The target is the ribosomal silencing factor RsfS from Alphaproteobacteria.

Target sequence: MGKKIISNQALLEKKMKMKTKKRVEKKYDLKILKSVKESLINDKAINLKIIDIRKKSAFADFIIISTGTSNRHIVTMAKNLKEKIKKDFDFISSIEGEDNSGWILIDASSIVINIFKAETREFYNLEKIWDN

Starting minibinder sequence: MSEELKKLKKKLVELIKEEFPDLINSKDIEIIIKQAIARAKNRPERFTMIFPPLPKKGGKKYQPLEVKDLKLSKPIEELFLKVSKVRKKEEQ

Predicted complex (target, then binder):
Amino acid sequence: MGKKIISNQALLEKKMKMKTKKRVEKKYDLKILKSVKESLINDKAINLKIIDIRKKSAFADFIIISTGTSNRHIVTMAKNLKEKIKKDFDFISSIEGEDNSGWILIDASSIVINIFKAETREFYNLEKIWDN
Amino acid sequence: MSEELKKLKKKLVELIKEEFPDLINSKDIEIIIKQAIARAKNRPERFTMIFPPLPKKGGKKYQPLEVKDLKLSKPIEELFLKVSKVRKKEEQ
């Protein structure tokens, strides 16, 4: 019985398939989703949208899109969210985005949270990408 | 963002523009890059999955950004893997 030779491309595809299958079989990230919702609602997020992408892409389990009223507000929302996730799940989330950019992205493991100023949310229109 | 990561990001932007000159506008590139960089620490294998469809041979039609698990060209795939390695080392 001969050994299979696995190319770099086949290894990446195998990792993608394994990750997608493992994500479908894992449901513990729903506890983080609830915590994220609570944090954003408590901070007065506007137009909170939660998009389940588990069957659409291996990018994440959920995409969250929300709006704040100012750069200061969206920075505060992101800071509070990061602190809550650390406190509740002992997980250090990653934040991407400058304070004055109008778009802050938080990587919370299987959940990716986008906090926008209103005009920036309309410009990028992530809903069109992720919400069929 | 470290200087090494900035250089890799710039190179990634250049490769994406070269491979998809008519299909990806600057807004789509910003979305792809921001999400890829953000995911590189915790889920490096996932940032390659939101890349737009490859252009069809002989066609110049604009294709909007779509969510698909795509087979990337080798140069772009290798660069994503480098981003992942750098991101993990920097976030210890």
């Amino acid at each position: 019985m001969g050994k299979k030779i696995i190319s770099n491309q086949a290894l990446l595809e195998k990792k993608m398939k394994m990750k997608t299958k493992k994500r479908v079989e894992k449901k513990y990230d729903l506890k983080i989703l609830k915590s994220v919702k609570e944090s954003l609602i408590n901070d007065k997020a506007i137009n909170l949208k939660i998009i389940d992408i588990r069957k659409k892409s291996a990018f994440a389990d959920f995409i969250i899109i929300s709006t704040g009223t100012s750069n200061r507000h969206i920075v505060t929302m992101a800071k509070n969210l990061k602190e809550k996730i650390k406190k509740d799940f002992d997980f250090i989330s990653s934040i991407e985005g400058e304070d004055n950019s109008g778009w802050i992205l938080i990587d919370a493991s299987s959940i990716v949270i986008n906090i926008f100023k209103a005009e920036t949310r309309e410009f990028y229109n992530l809903e069109k990408i992720w919400d069929n | 963002m470290s200087e090494e990561l900035k250089k890799l990001k710039k190179k990634l932007v250049e490769l994406i523009k070269e491979e998809f000159p008519d299909l990806i506008n600057s807004k789509d590139i910003e979305i792809i890059i921001k999400q890829a960089i953000a995911r590189a620490k915790n889920r490096p294998e996932r940032f390659t999955m939101i890349f737009p469809p490859l252009p069809k041979k002989g066609g110049k039609k604009y294709q909007p950004l779509e969510v698909k698990d795509l087979k990337l060209s080798k140069p772009i795939e290798e660069l994503f893997l480098k981003v992942s390695k750098v991101r993990k080392k920097e976030e210890q």

Every structure and binding outcome here is computed from a model, not measured.

Do the binder mutations Lys34Tyr, Lys41Gln and Leu65Val compromise binding relative to the starting design?

Prediction: Yes, severely. In the starting binder, Lys34 lies against target Glu96, Trp103 and Leu105 and hydrogen-bonds to the Trp103 backbone. Leu65 touches target Ile129, while Lys41 only grazes the surface. The mutant cannot be placed reliably. Losing the Lys34 contacts is a plausible cause, though it is not tested alone. The starting design remains the running best.

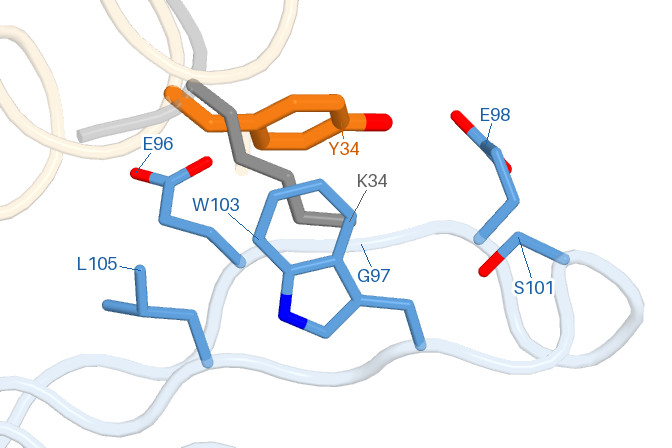
Lys34Tyr, with the old side chain in gray, the new one in orange, and target residues including Glu96, Trp103 and Leu105 in blue. These views use one predicted model apiece and draw its polar contacts as dashes; some don't hold up in repeat predictions, and the text doesn't count them.

Is the Lys27Gln version a better binder than the running best?

Prediction: No, it is a poorer binder. Lys27, on the binder's second helix, rests against target Phe123 and Tyr124 and hydrogen-bonds to the Phe123 backbone. The mutant has no dependable pose, but the shorter, neutral glutamine may be less able to span those rings and reach the backbone.

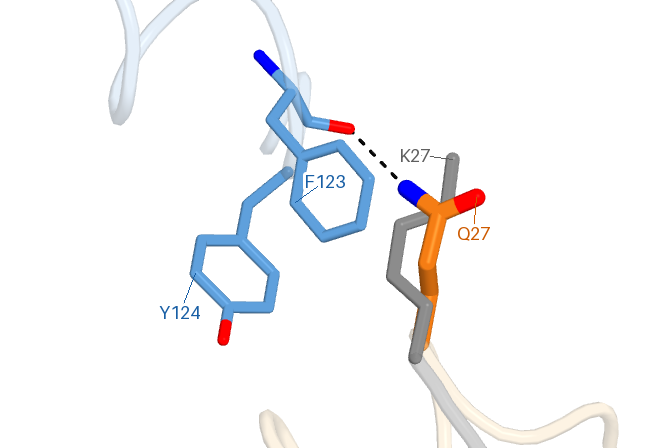
Lys27Gln beside target Phe123 and Tyr124.

A quick check on Ile50Phe, Pro52Ala and Arg87Lys: gain, loss, or wash?

Prediction: Gain, and all three carry forward. On the binder's third helix, Lys87 keeps arginine's salt bridge to target Glu96, and both it and binder Glu91 gain hydrogen bonds to target Ser94. On the first strand, position 50 loses its contact with target Phe59, and position 52 has no stable contact before or after. The added bonds may explain the gain, but no single mutation can be credited.

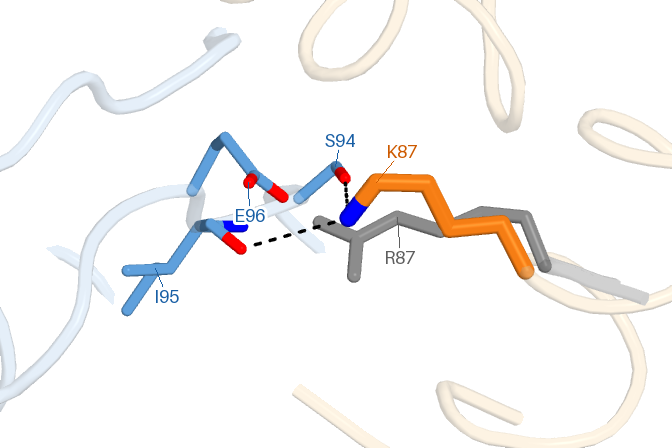
Arg87Lys with target Ser94, Ile95 and Glu96.

Does binding suffer with Lys41Tyr, Phe51Lys and Glu91Leu?

Prediction: Yes, greatly. Binder Lys41 and Glu91 both touch target Ser94 in the running best, Glu91 with a hydrogen bond that leucine's side chain cannot make. Binder Phe51 has no lasting target contact. Disruption around Ser94 is one possible cause, but the mutant's placement is too uncertain to tell.

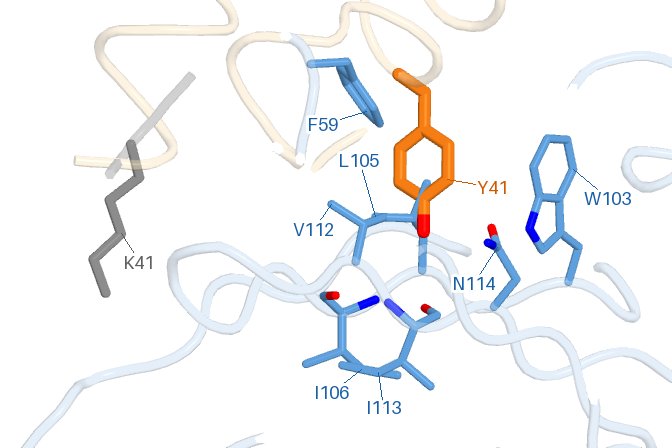
Lys41Tyr overlaid on the earlier pose, with target Phe59, Trp103 and Leu105 among the residues drawn.

Does Ser84Ala make a better binder than the running best?

Prediction: Yes, it is the better binder, and Ala84 is kept. Neither residue at this third-helix position holds a target contact, so the effect is presumably indirect, perhaps through alanine's preference for helices. Binder Lys41 gains a salt bridge to target Glu96 and a hydrogen bond to the Ile95 backbone, and binder Arg39's backbone bonds to target Asp107. Some packing against target Leu105, Val112 and Tyr124 is lost.

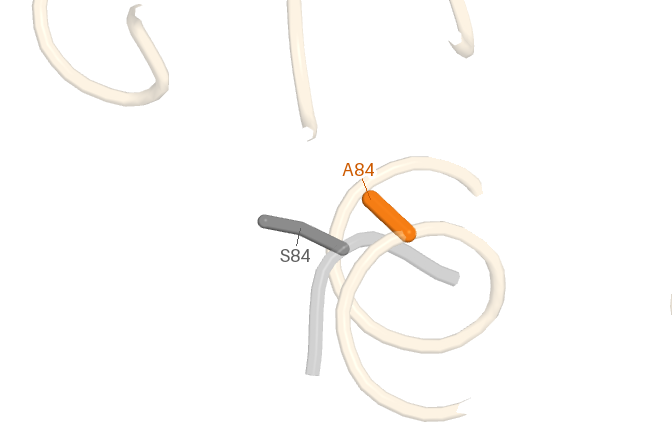
Ser84Ala, with no target residue close enough to draw.

Are Ala38Thr and Pro53Ala together a gain, a loss, or a wash?

Prediction: A large loss. The backbone of binder Ala38 hydrogen-bonds to target Ser94, and Pro53 sits against target Ile129. No trustworthy pose emerges for the mutant. Branched threonine may crowd the second helix's close approach, or removing proline may loosen the first strand.

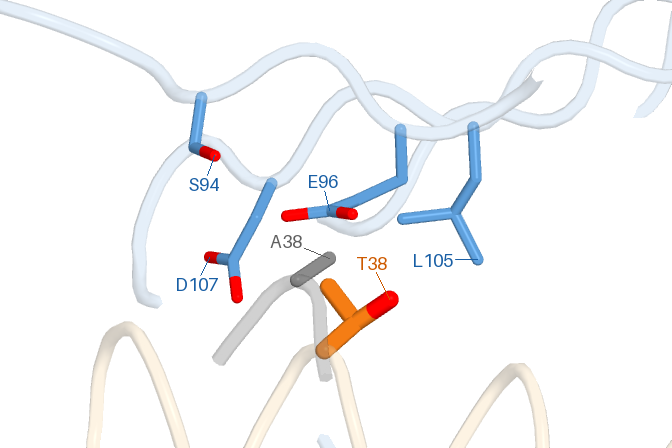
Ala38Thr with target Ser94, Glu96, Leu105 and Asp107.

Is binding compromised by Lys27Ala, Arg39Leu and Gln63Tyr?

Prediction: Yes, badly. Binder Arg39 forms a salt bridge with target Asp107 and hydrogen-bonds to the backbones of target Phe59 and Ser109. Leucine retains only packing against Phe59. Binder Ala27 touches target Phe123 and Tyr124 but loses the backbone bond, loop position 63 stays out of contact, and the pose shifts. Nonpolar contact seems a poor substitute for these polar links.

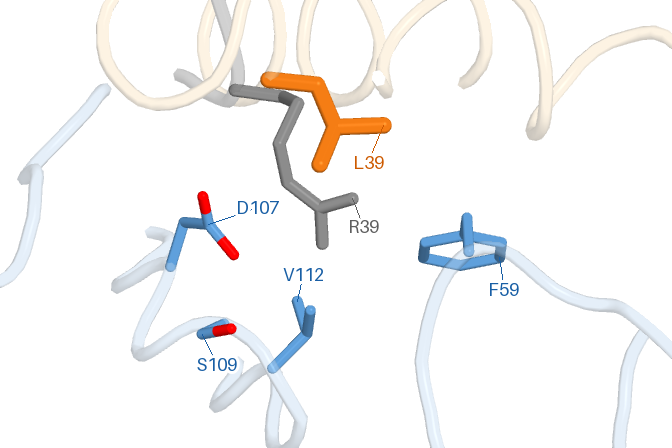
Arg39Leu with target Phe59, Asp107, Ser109 and Val112.

Would the design with Ile31Gln, Ala38Leu and Lys87Gln bind better than the running best?

Prediction: No, it is a far poorer binder. Binder Ile31 nestles among target Trp103, Tyr124, Leu126 and Ile129, a hydrophobic patch that probably suits glutamine poorly. Leu38 adds bulk near target Ser94, and Gln87 lacks the charge for a salt bridge with target Glu96. Without a reliable pose, any of these could be responsible.

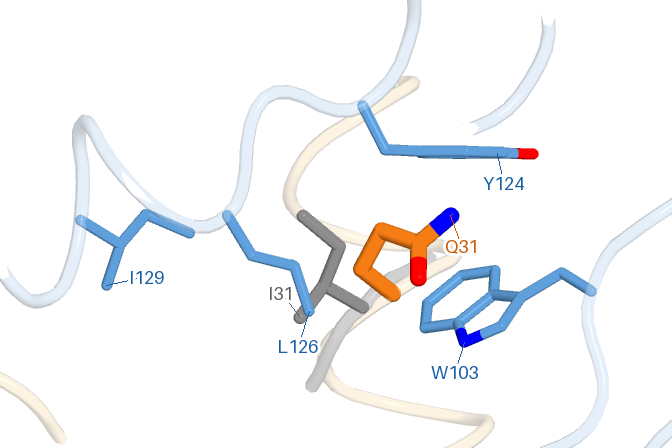
Ile31Gln overlaid on the earlier pose, with target Trp103, Tyr124, Leu126 and Ile129.

Gain, loss, or wash for Ile37Val with Lys87Ile?

Prediction: Loss, by a wide margin. Binder Val37 touches target Glu96 as isoleucine does, but Ile87 gives up the salt bridge to it. The binder shifts, losing contacts with target Phe91 and Trp130. Binder Lys9 now pairs with Glu96, apparently without making up the difference.

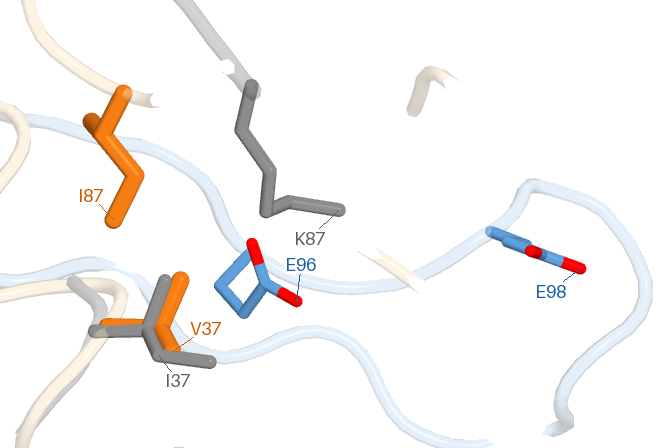
Lys87Ile and Ile37Val with target Glu96 and Glu98.

Does Ile31Asn on its own compromise binding?

Prediction: Yes, severely. This design isolates the second-helix residue that meets target Trp103, Tyr124, Leu126 and Ile129, and it yields no convincing complex. Asparagine is close to isoleucine in size but polar, which suggests that the patch needs a hydrophobic partner.

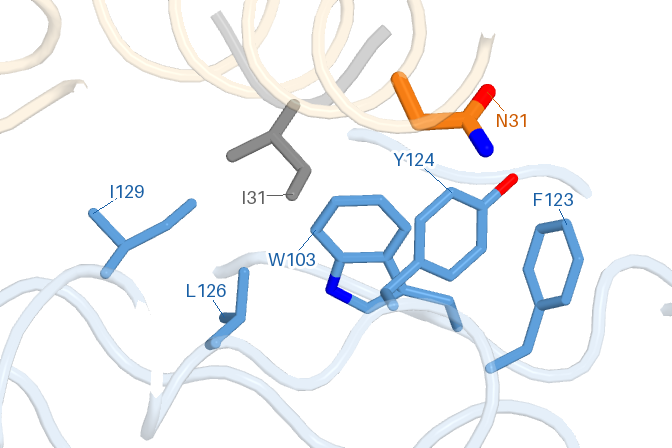
Ile31Asn overlaid on the earlier pose, with target Trp103, Phe123, Tyr124, Leu126 and Ile129.

Is the version with Arg46Asn, Gln63Leu and Glu91Asp an improvement on the running best?

Prediction: No, it is much poorer. Binder loop residue 46 loses its hydrogen bond to target Ser109, while position 63 still makes no stable contact. Asp91 avoids Glu91's close approach to the like-charged target Glu96, but any relief seems outweighed, as contacts with target Ser57, Phe91 and Trp130 are also lost.

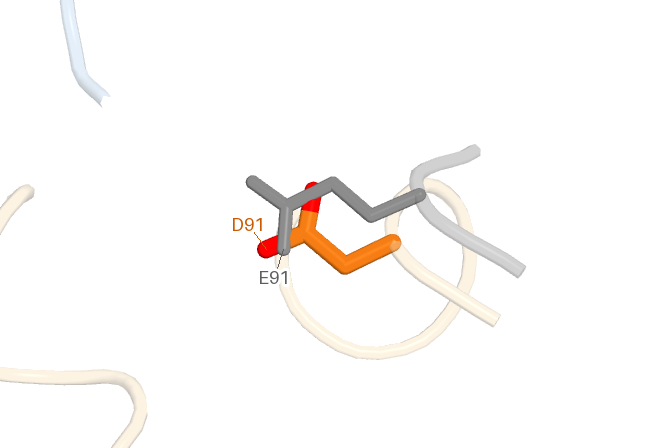
Glu91Asp, with no target residue near enough to show.

What do Arg39Val, Asn42Lys and Arg46Ser add up to: gain, loss, or wash?

Prediction: A heavy loss. Binder Val39 still touches target Phe59 but has none of arginine's polar links. Lys42 keeps asparagine's bond to the target Ile92 backbone while losing Ser93 and Ser94, and Ser46 does not reach target Ser109. The binder settles differently, plausibly because its polar network has thinned.

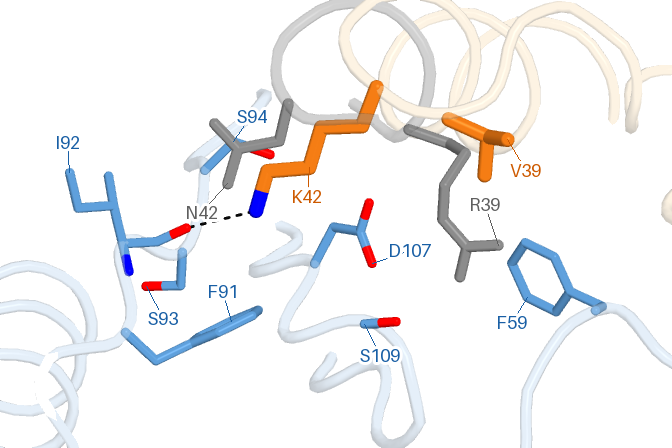
Arg39Val and Asn42Lys with target residues including Phe59, Ile92, Ser93 and Asp107.

Do Gln35Leu and Val67Leu weaken binding?

Prediction: Yes, by a lot. Binder position 35 keeps its contact with target Phe59 but loses Leu105, and position 67, on the second strand, comes away from target Trp130. The pose moves, and binder Phe51 and Pro53 lose packing too. Shape may matter more here than added hydrophobicity.

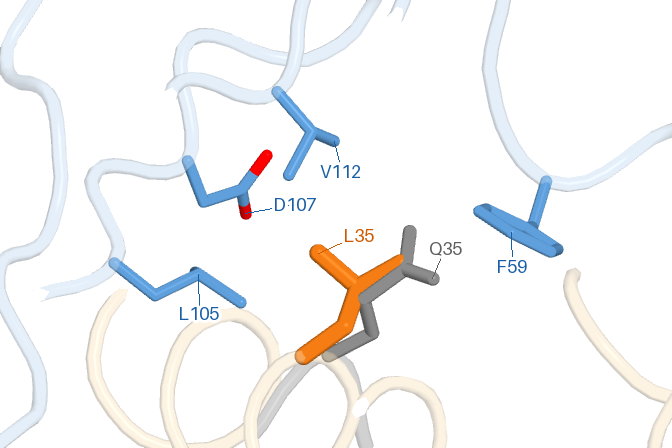
Gln35Leu with target Phe59, Leu105, Asp107 and Val112.

Does the design with Asn42Thr and Phe51Ala bind better than the running best?

Prediction: Yes, it is the better binder, and both mutations carry forward. On the second helix, Thr42 trades asparagine's bonds to the target Ile92 and Ser93 backbones for bonds to the side chains and backbones of target Ser94 and Asp107, and rests against Phe91. Its hydroxyl and methyl groups seem suited to this mixed surface. Binder Ala51 retains phenylalanine's contacts with target Phe59 and Trp130. Binder Ala38 and Arg39 lose bonds made by their own backbones, and neither mutation is tested alone.

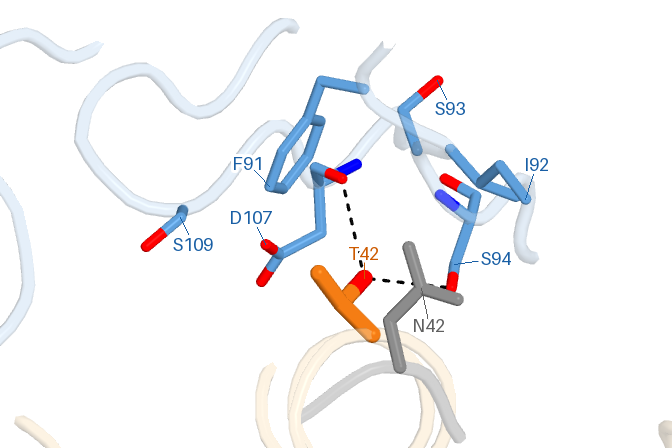
Asn42Thr with target residues including Phe91, Ser94 and Asp107.

A quick check on Ile31Lys, Gln35Ile and Leu65Ile: gain, loss, or wash?

Prediction: A large loss. In the running best, Ile31 meets target Trp103, Tyr124 and Leu126, Gln35 touches target Phe59, and Leu65 just brushes target Asn132. The mutant's position is unresolved, but a charge in the hydrophobic patch is a likely problem, consistent with the other polar replacements of Ile31.

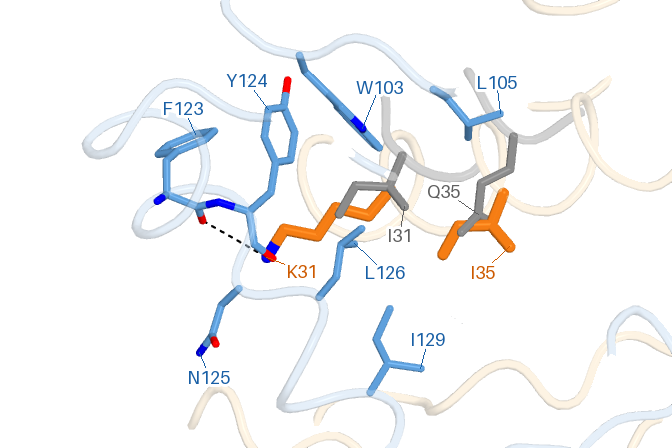
Ile31Lys and Gln35Ile with target residues including Trp103, Leu105, Tyr124 and Leu126.

Do Arg43Asn, Ala51Phe and Val67Ala compromise binding?

Prediction: No, binding is about the same, and the running best is unchanged. Binder loop residue 43 loses its hydrogen bond to target Ser109. Phe51 adds target Ile129 to its Phe59 and Trp130 contacts, while Ala67 keeps valine's contacts with Ile129 and Trp130. Small gains and losses may cancel.

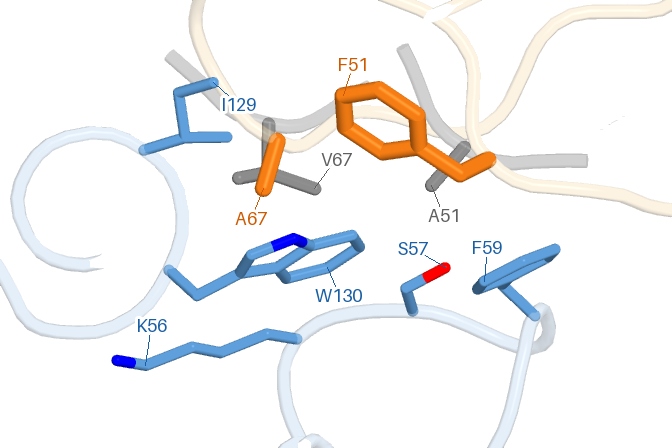
Val67Ala and Ala51Phe with target residues including Phe59, Ile129 and Trp130.

Is the Lys34Asp and Arg39Gly version a better binder than the running best?

Prediction: No, it is far poorer. Aspartate replaces binder Lys34's long reach to target Trp103 and Leu105 with a negative charge near target Glu96. Glycine removes the side chain that pairs with target Asp107 and may destabilize the helix. Either could explain why no credible pose is found.

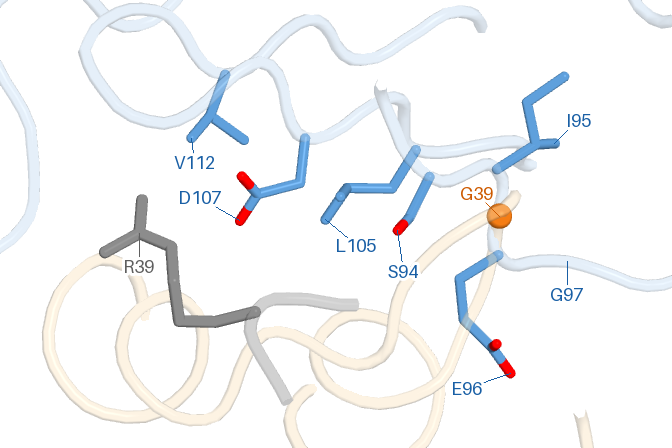
Arg39Gly overlaid on the earlier pose, with target residues including Glu96, Leu105 and Asp107.

The best design overall carries Asn42Thr, Ile50Phe, Phe51Ala, Pro52Ala, Ser84Ala and Arg87Lys. It is predicted to bind far better than the start, and its interface is modelled with confidence.

Final sequence: MSEELKKLKKKLVELIKEEFPDLINSKDIEIIIKQAIARAKTRPERFTMFAAPLPKKGGKKYQPLEVKDLKLSKPIEELFLKVAKVKKKEEQ

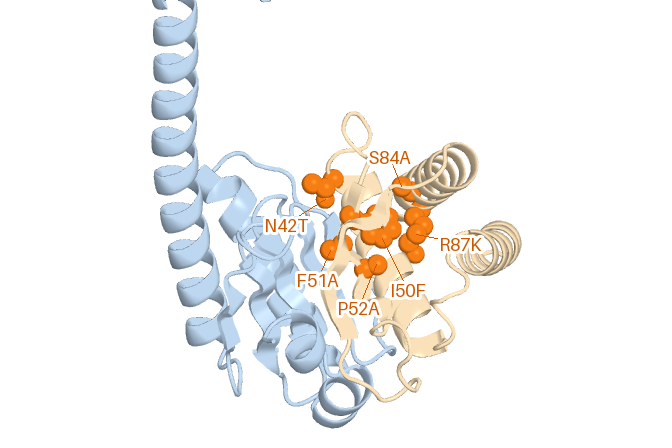
The final complex, with the target in pale blue, the binder in pale orange, and side chains that differ from the start as orange spheres.

The predictions favor a binder whose second helix carries the interface. Single mutations support a hydrophobic Ile31 against target Trp103, Tyr124 and Leu126, and a long Lys27 reaching the target Phe123 backbone. Combined mutations suggest keeping positive side chains at binder positions 34, 41 and 87 around target Glu96, Arg39 paired with target Asp107, and a compact, hydrogen-bonding Thr42 beside target Ser94 and Asp107.

The binder's strands add nonpolar contacts with target Phe59, Ile129 and Trp130, where bulk appears optional, since alanine at position 51 or 67 still makes contact. Away from the interface, alanine is favored over serine at binder position 84. The predictions argue against polar or charged residues at binder position 31 and, less directly, against removing the positive charges, putting aliphatic residues at position 39, or enlarging Ala38.